Designing a nanobody against an archaeal PIN domain-containing protein

The target is a PIN domain-containing protein from Archaea: MSDNIFDSSAIINCIKAGKADKLLGQYTIELTKFEIGNYIWKRRSGLTEEECLKILRSILVLIESMNLLQVNFEEVMMIALKENITFYDASYLQAAIQYKLKLVTDDLKLYGVACKYVKSLRSLNL

The starting nanobody is: QVQLVESGGGSVQAGGSLRLSCAASGYTDSILYIAWFRQAPGKGDERVAVIFTKSGSTNYADSVKGRFTISQDNAKNTVYLQMNSLKPEDTALYYCASFYLDERKRMRYNWGQGTQVTVSS

Predicted starting complex, target first:
């Protein structure tokens, strides 16, 4: 039974560490696709268009092997305001709370906040 | 770099079976997954099946679940796609692709030339 939700930082670092199989059947949210796209776009210097598209396709195949959860936007807002974190970070935390999952993140601010609510891990500890 | 060569395509009547092979060579120890894609005339690419080579875990497109099986033979560095109960809409160029890390841990993606599958009604 799978019990982890991953944010985009943790997904990327799992891939870089050769731990992509730790993502299989685990959870994330739709926002991750946009964050991955933006990650590649920000690093476009030194890459061709074809290379950017190849990397994007390859990571999207991996995300298709995960389960995408819905978030409660009003609860996301309440968390974001209470903890002074972005709406985007709060979306991962709200999903972790709602579905009773551990949060895997390498964003240190989100990690620190999330530990008040759910068990939280960094990708290196998987 | 990982190189991929597909084989096993051909023509078959609806209801028939084919087994495709994807032979991998090069830096195969760092492969994260191998996936089969298909490209039908006038359509974009569809990911058909994926196998994560370390764990053996698999995932399938809804259109092929229950009919297609992806598997691997690590001794031969080869991934297979067993296609049963074939339908005319399965007609496509089938190719495999690999997501891997090179020796400097950079994300790499490569694919083969493909093998044609034609299903007659």
């Amino acid at each position: 039974m799978s019990d982890n939700i991953f944010d985009s930082s943790a997904i990327i670092n799992c891939i870089k560490a050769g731990k992509a199989d730790k993502l299989l059947g685990q959870y994330t949210i739709e926002l991750t696709k946009f964050e991955i796209g933006n990650y590649i776009w920000k690093r476009r210097s030194g890459l061709t268009e074809e290379e950017c598209l190849k990397i994007l396709r390859s990571i999207l195949v991996l995300i298709e092997s995960m389960n995408l959860l819905q978030v409660n936007f009003e609860e996301v807002m309440m968390i974001a305001l209470k903890e002074n974190i972005t709406f985007y970070d709060a979306s991962y935390l709200q999903a972790a709370i709602q579905y009773k999952l551990k949060l895997v993140t390498d964003d240190l601010k989100l990690y620190g906040v999330a530990c008040k609510y759910v068990k939280s891990l960094r990708s290196l500890n998987l | 770099q990982v190189q991929l060569v597909e084989s096993g395509g051909g023509s078959v009547q609806a209801g028939g079976s084919l087994r495709l092979s994807c032979a991998a060579s090069g830096y195969t120890d760092s492969i994260l997954y191998i996936a089969w894609f298909r490209q039908a005339p006038g359509k974009g690419d569809e990911r058909v099946a994926v196998i994560f080579t370390k764990s053996g875990s698999t995932n399938y497109a809804d259109s092929v679940k229950g009919r297609f099986t992806i598997s691997q033979d690590n001794a031969k560095n080869t991934v297979y796609l067993q296609m049963n109960s074939l339908k005319p809409e399965d007609t496509a160029l089938y190719y495999c692709a690999s997501f891997y890390l090179d020796e400097r841990k950079r994300m790499r993606y490569n694919w083969g030339q493909g093998t044609q599958v034609t299903v007659s009604s």

All structures and binding outcomes here are computational predictions, and none has been measured.

Is M107E likely to make the starting binder stickier toward the target? No, it is predicted to be less sticky. In CDR3, M107 rests against the target's I15, K16 and I59, whereas glutamate only grazes I15 and K16. The binder's L32 also loses target G18. Despite the nearby lysine, this spot seems to prefer a long, nonpolar side chain. The starting design remains the current lead.

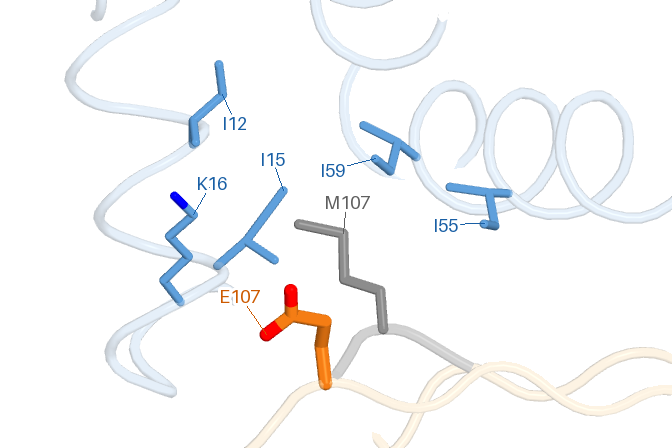
M107E, with the old side chain in gray, the new one in orange, and target I12, I15, K16, I55 and I59 in blue. Here and below, any dashes link polar atoms that lie close in one sampled model; the text follows the consensus of the predictions, so the two can differ.

Does binding get worse or better with the L32R/L101F/Y109K variant? Far worse, the prediction says. In the current lead, L32 in CDR1 meets target G18 and A20, while in CDR3 L101 meets target K16 and Y109 lies along target K54, R57 and S58. The variant cannot be placed reliably. Added positive charge near basic target residues may hurt, but no single mutation can be blamed.

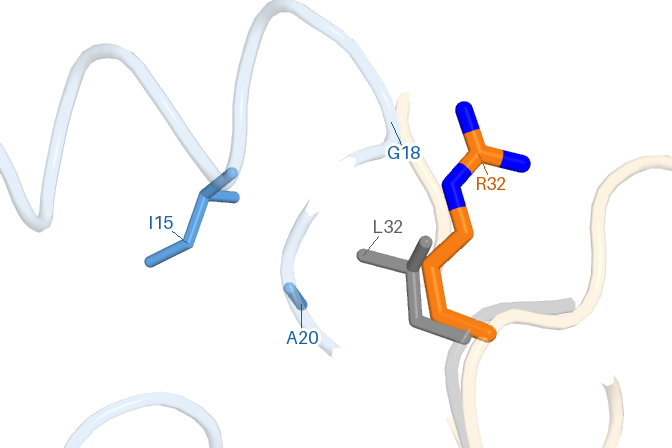
L32R, overlaid on the earlier pose, with target I15, G18 and A20.

Is Y109F beneficial, detrimental or neutral? Neutral, as modelled. Phenylalanine keeps the contacts with target K54 and S58, though not R57, which suggests that the tyrosine hydroxyl adds little. The current lead keeps Y109.

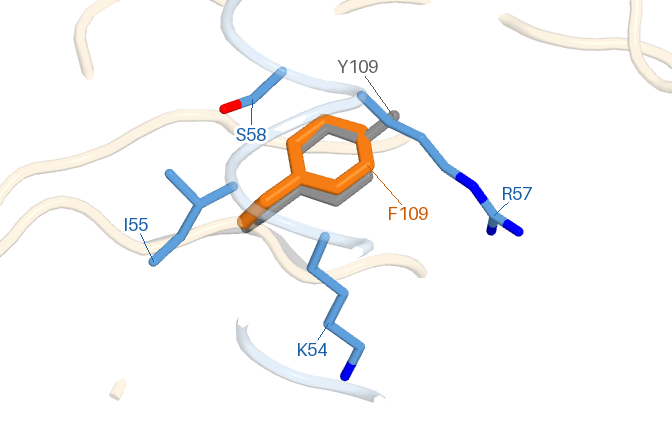
Y109F beside target K54, I55, R57 and S58.

Is S55F likely to make the binder stickier? No, it is expected to be far less sticky. The small S55 in CDR2 just brushes target D21, and with phenylalanine there the binding arrangement becomes uncertain. A bulky, oily ring may fit poorly beside that acidic residue.

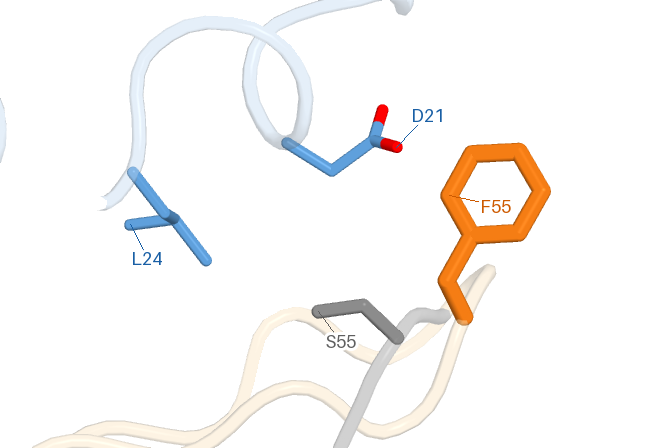
S55F near target D21 and L24.

Does F52L/R104G/Y109W make binding worse or better? Worse, by prediction. F52 in CDR2 spans target L24, L62 and S65, but leucine reaches only L24. Binder position 104 makes no lasting contact in either form. W109 gains a hydrogen bond to target S58 and gives up target R57. The shrunken contact at position 52 is a plausible cause, though the mutations are not separated.

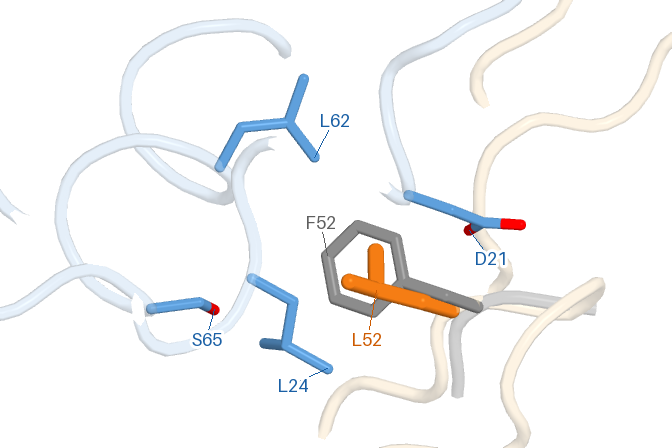
F52L with target D21, L24, L62 and S65.

Which word fits K54S/S55D/F99N: beneficial, detrimental or neutral? Strongly detrimental, as computed. The binder loses K54, which hydrogen-bonds to the backbone of target G18, and F99, which sits against target I15, S58 and I59. It also acquires an acid near target D21. No dependable complex emerges, and any of these changes could contribute.

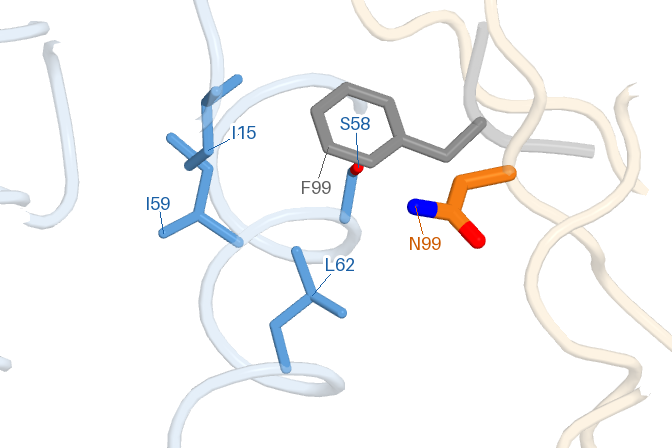
F99N among target I15, S58, I59 and L62.

Is M107I likely to give a stickier binder? No, weaker binding is predicted. Isoleucine holds on to target I15 but loses K16 and I59. The binder's L101 picks up target I15, while its L32 loses target G18. Being hydrophobic is apparently not enough at position 107, where methionine's length and flexibility seem to matter.

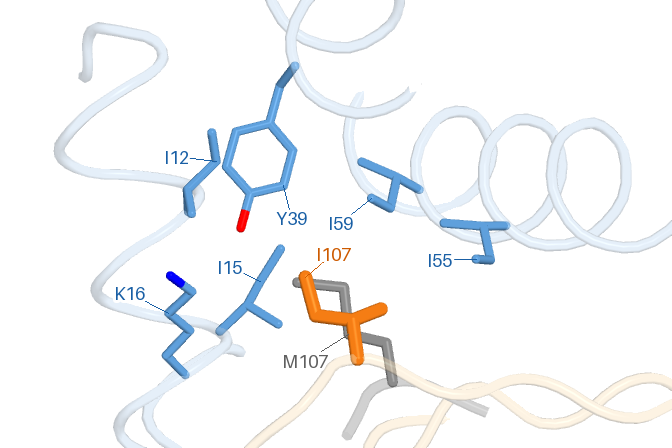
M107I with target residues including I15, K16, I55 and I59.

Is binding worse or better with L32F/S55D/F99V? It is modelled as worse. F32 keeps target G18 and A20, and D55 skims target L24. V99 in CDR3 retains target S58 but falls short of I15 and I59. The binder shifts, and its K54 gains a salt bridge to target D21. Lost hydrophobic contact at position 99 may outweigh that gain.

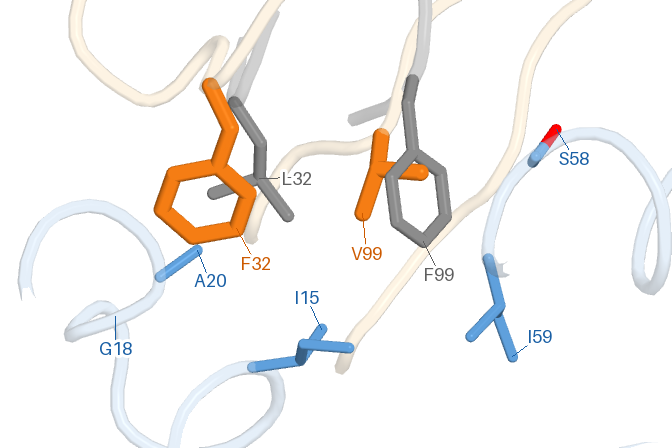
L32F and F99V with target I15, G18, A20, S58 and I59.

Would you call S57K beneficial, detrimental or neutral? Beneficial, according to the prediction. S57 in CDR2 hardly reaches target L24, but lysine lies against it, and the binder's N59 now does too. Lysine's long hydrocarbon stem probably helps cover the leucine. This variant becomes the current lead.

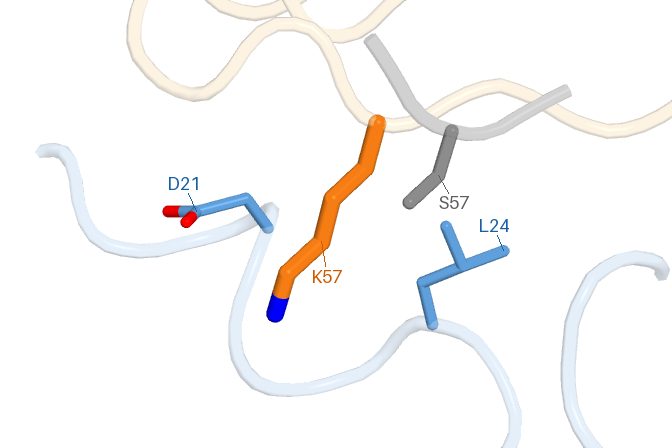
S57K beside target D21 and L24.

Is L32E likely to make the current lead stickier? No, it is predicted to be much less sticky. Glutamate keeps target G18 but loses A20, while the binder's R47 gains target V61. These small changes hardly explain so large a drop. One possibility is the cost of drawing a charge out of water onto a nonpolar surface.

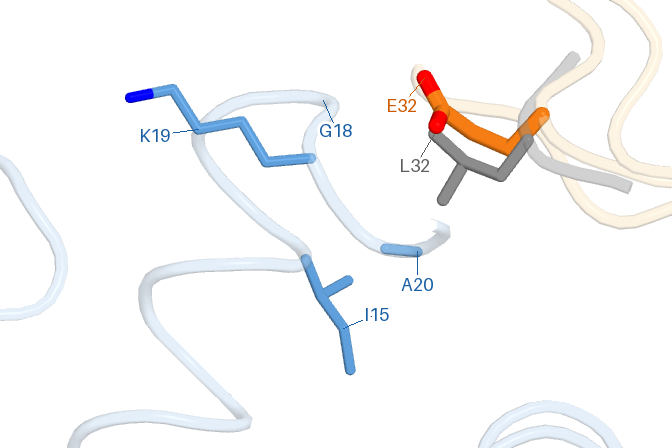
L32E with target I15, G18, K19 and A20.

Does binding get worse or better with R108T? Worse, as computed. In the current lead, R108 in CDR3 forms a salt bridge with target E51, which the short, uncharged threonine cannot replace. The bridge from binder R47 to target E64 also disappears, as does the contact of binder M107 with target I55. The arginine may help steady the wider interface.

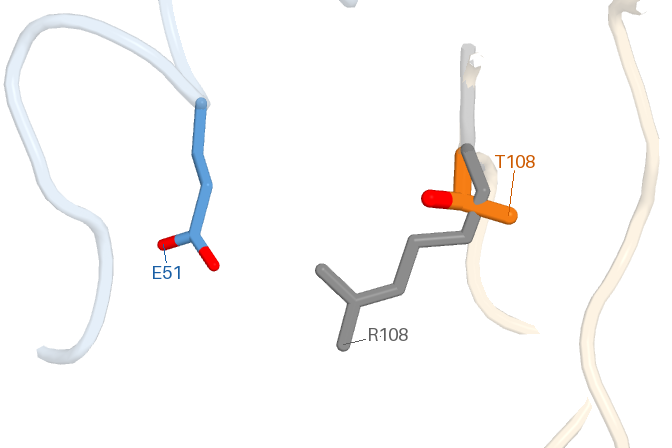
R108T and target E51.

Is T58I/F99M/Y109F beneficial, detrimental or neutral? It is predicted to be beneficial. I58 in CDR2 only grazes target L24, as threonine does. M99 keeps target I15, S58 and L62 while letting go of I59, and F109 keeps target K54, R57 and S58. The binder's K57 also gains a salt bridge with target D21. Flexible methionine may let the binder settle more comfortably, but this variant alone cannot assign the credit. All three mutations carry forward into the current lead.

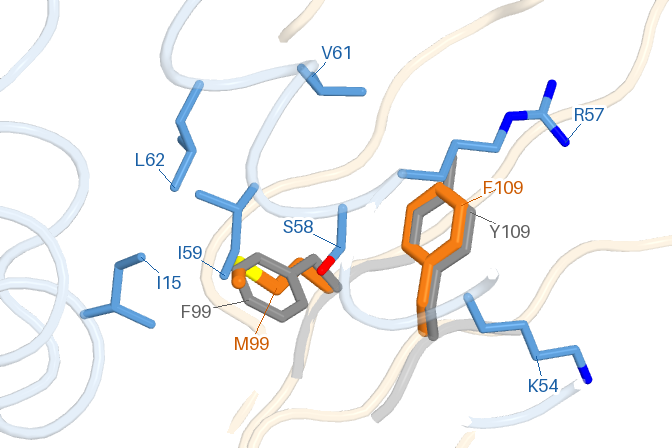
F99M and Y109F with target residues including I15, K54, R57, S58 and L62.

Is F52N likely to make the binder stickier? No, far weaker binding is expected. In the current lead, F52 covers target A20, D21, L24 and L62. With asparagine, the binder has no well-defined placement. A small polar amide is probably a poor substitute for a broad ring on this largely hydrophobic patch.

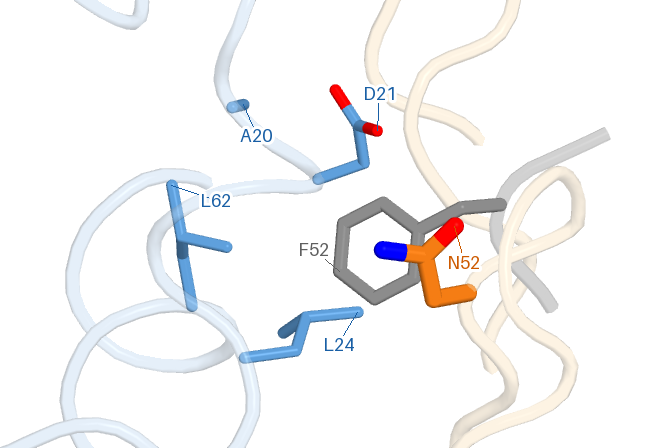
F52N among target A20, D21, L24 and L62.

Does the K57Y/M99F/L101D variant bind worse or better? Much worse, as modelled. Y57 touches target L24 and S65 but gives up lysine's salt bridge and backbone hydrogen bond to target D21. The binder shifts, leaving F99 and D101 only glancing contacts with target I15 and K16, respectively. The damage appears to be spread across CDR2 and CDR3.

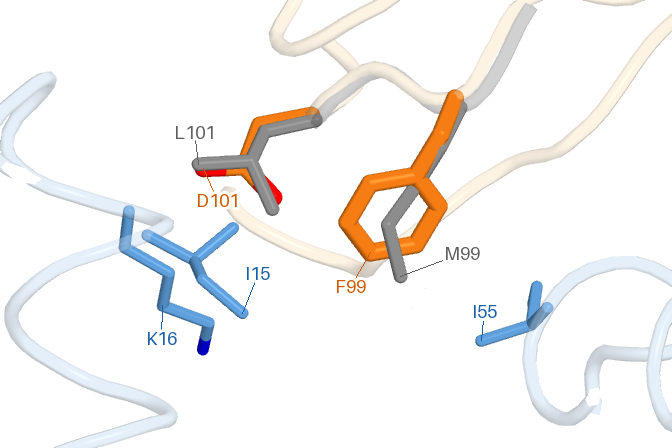
M99F and L101D, with the old binder overlaid on the new pose, near target I15, K16 and I55.

Which describes N59D: beneficial, detrimental or neutral? Beneficial, by prediction. Aspartate at this CDR2 position stays against target L24 and adds a hydrogen bond to target S65. The binder's framework R47 also gains a hydrogen bond to that serine and a contact with target V61. The carboxylate, a good hydrogen-bond acceptor, may organize this polar network. N59D joins the current lead.

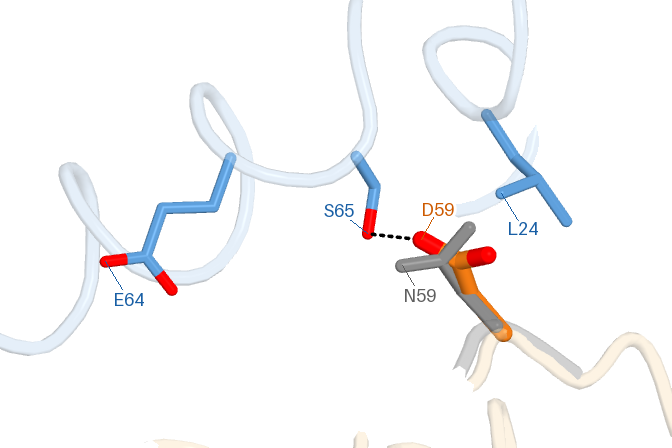
N59D with target L24, E64 and S65.

Is M99F on its own likely to make the binder stickier? No, it is computed to be less sticky. Both side chains meet target I15, S58 and L62, so the contacts do not explain the difference. This reversal does isolate position 99, however, and supports methionine over phenylalanine in the current lead.

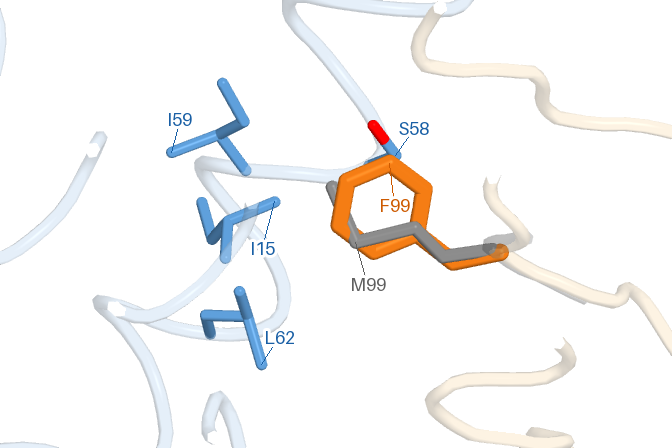
M99F among target I15, S58, I59 and L62.

Does binding get worse or better with D59N/M99F/F109W? It is predicted to get far worse. N59 loses the hydrogen bond to target S65, and binder R47 loses its bonds to that serine and to the backbone of target V61. F99 adds target I59, and W109 keeps the same neighbors as phenylalanine. Undoing two favorable mutations probably explains much of the drop, leaving tryptophan's share unknown.

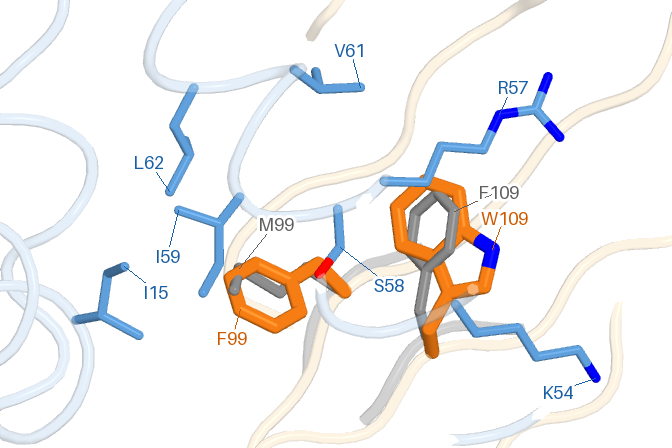
M99F and F109W with target residues including I15, K54, R57, S58 and I59.

Is F52R/D59H/M99R beneficial, detrimental or neutral? Severely detrimental, as modelled. Arginines replace F52 and M99, which between them cover the target's nonpolar I15, A20, L24 and L62, and histidine replaces the aspartate bonded to target S65. No trustworthy arrangement results. Burying charge is a likely problem, though the individual effects cannot be told apart, and the current lead stands.

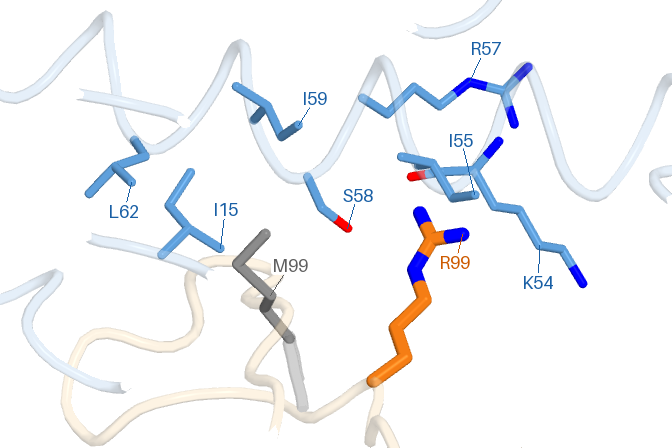
M99R with target residues including I15, S58, I59 and L62.

The best design carries S57K/T58I/N59D/F99M/Y109F and is predicted to bind far better than the starting nanobody. Its sequence is: QVQLVESGGGSVQAGGSLRLSCAASGYTDSILYIAWFRQAPGKGDERVAVIFTKSGKIDYADSVKGRFTISQDNAKNTVYLQMNSLKPEDTALYYCASMYLDERKRMRFNWGQGTQVTVSS

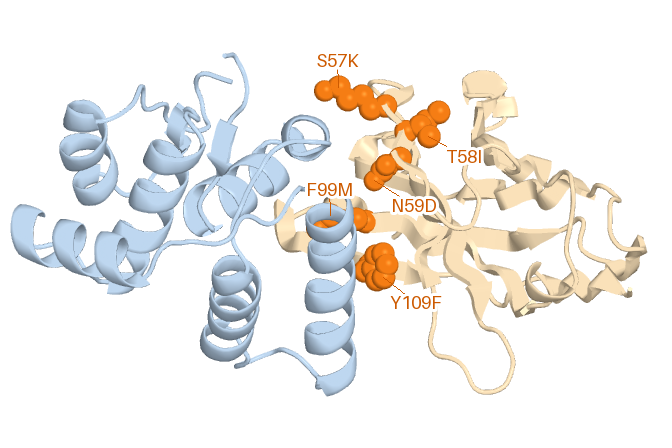
The whole final complex, with the target in pale blue, the binder in pale orange and the side chains that differ from the start as orange spheres.

Against this target, the predictions favor a binder that covers the hydrophobic surface around target I15, A20, L24, I59 and L62 with well-fitted nonpolar side chains. On the binder, that means leucine at 32, phenylalanine at 52, and methionine at 99 and 107. Tyrosine and phenylalanine serve about equally at 109, and I58 has no demonstrated benefit of its own.

Around that core, the predictions favor matched polar partners: binder K57 for target D21, with its stem against target L24, binder D59 for target S65, and binder R108 for target E51. The binder's Y33 and framework residues F37, D45, R47, Y95 and W111 also line the target helix from K54 to S65, though no variant tests them. Binder L101, against target K16, changes only alongside other mutations.

The predictions argue against charged or small polar residues in the hydrophobic core, a shorter branched side chain at binder position 107, a bulky ring at 55, and mutations that give up the surrounding salt bridges and hydrogen bonds.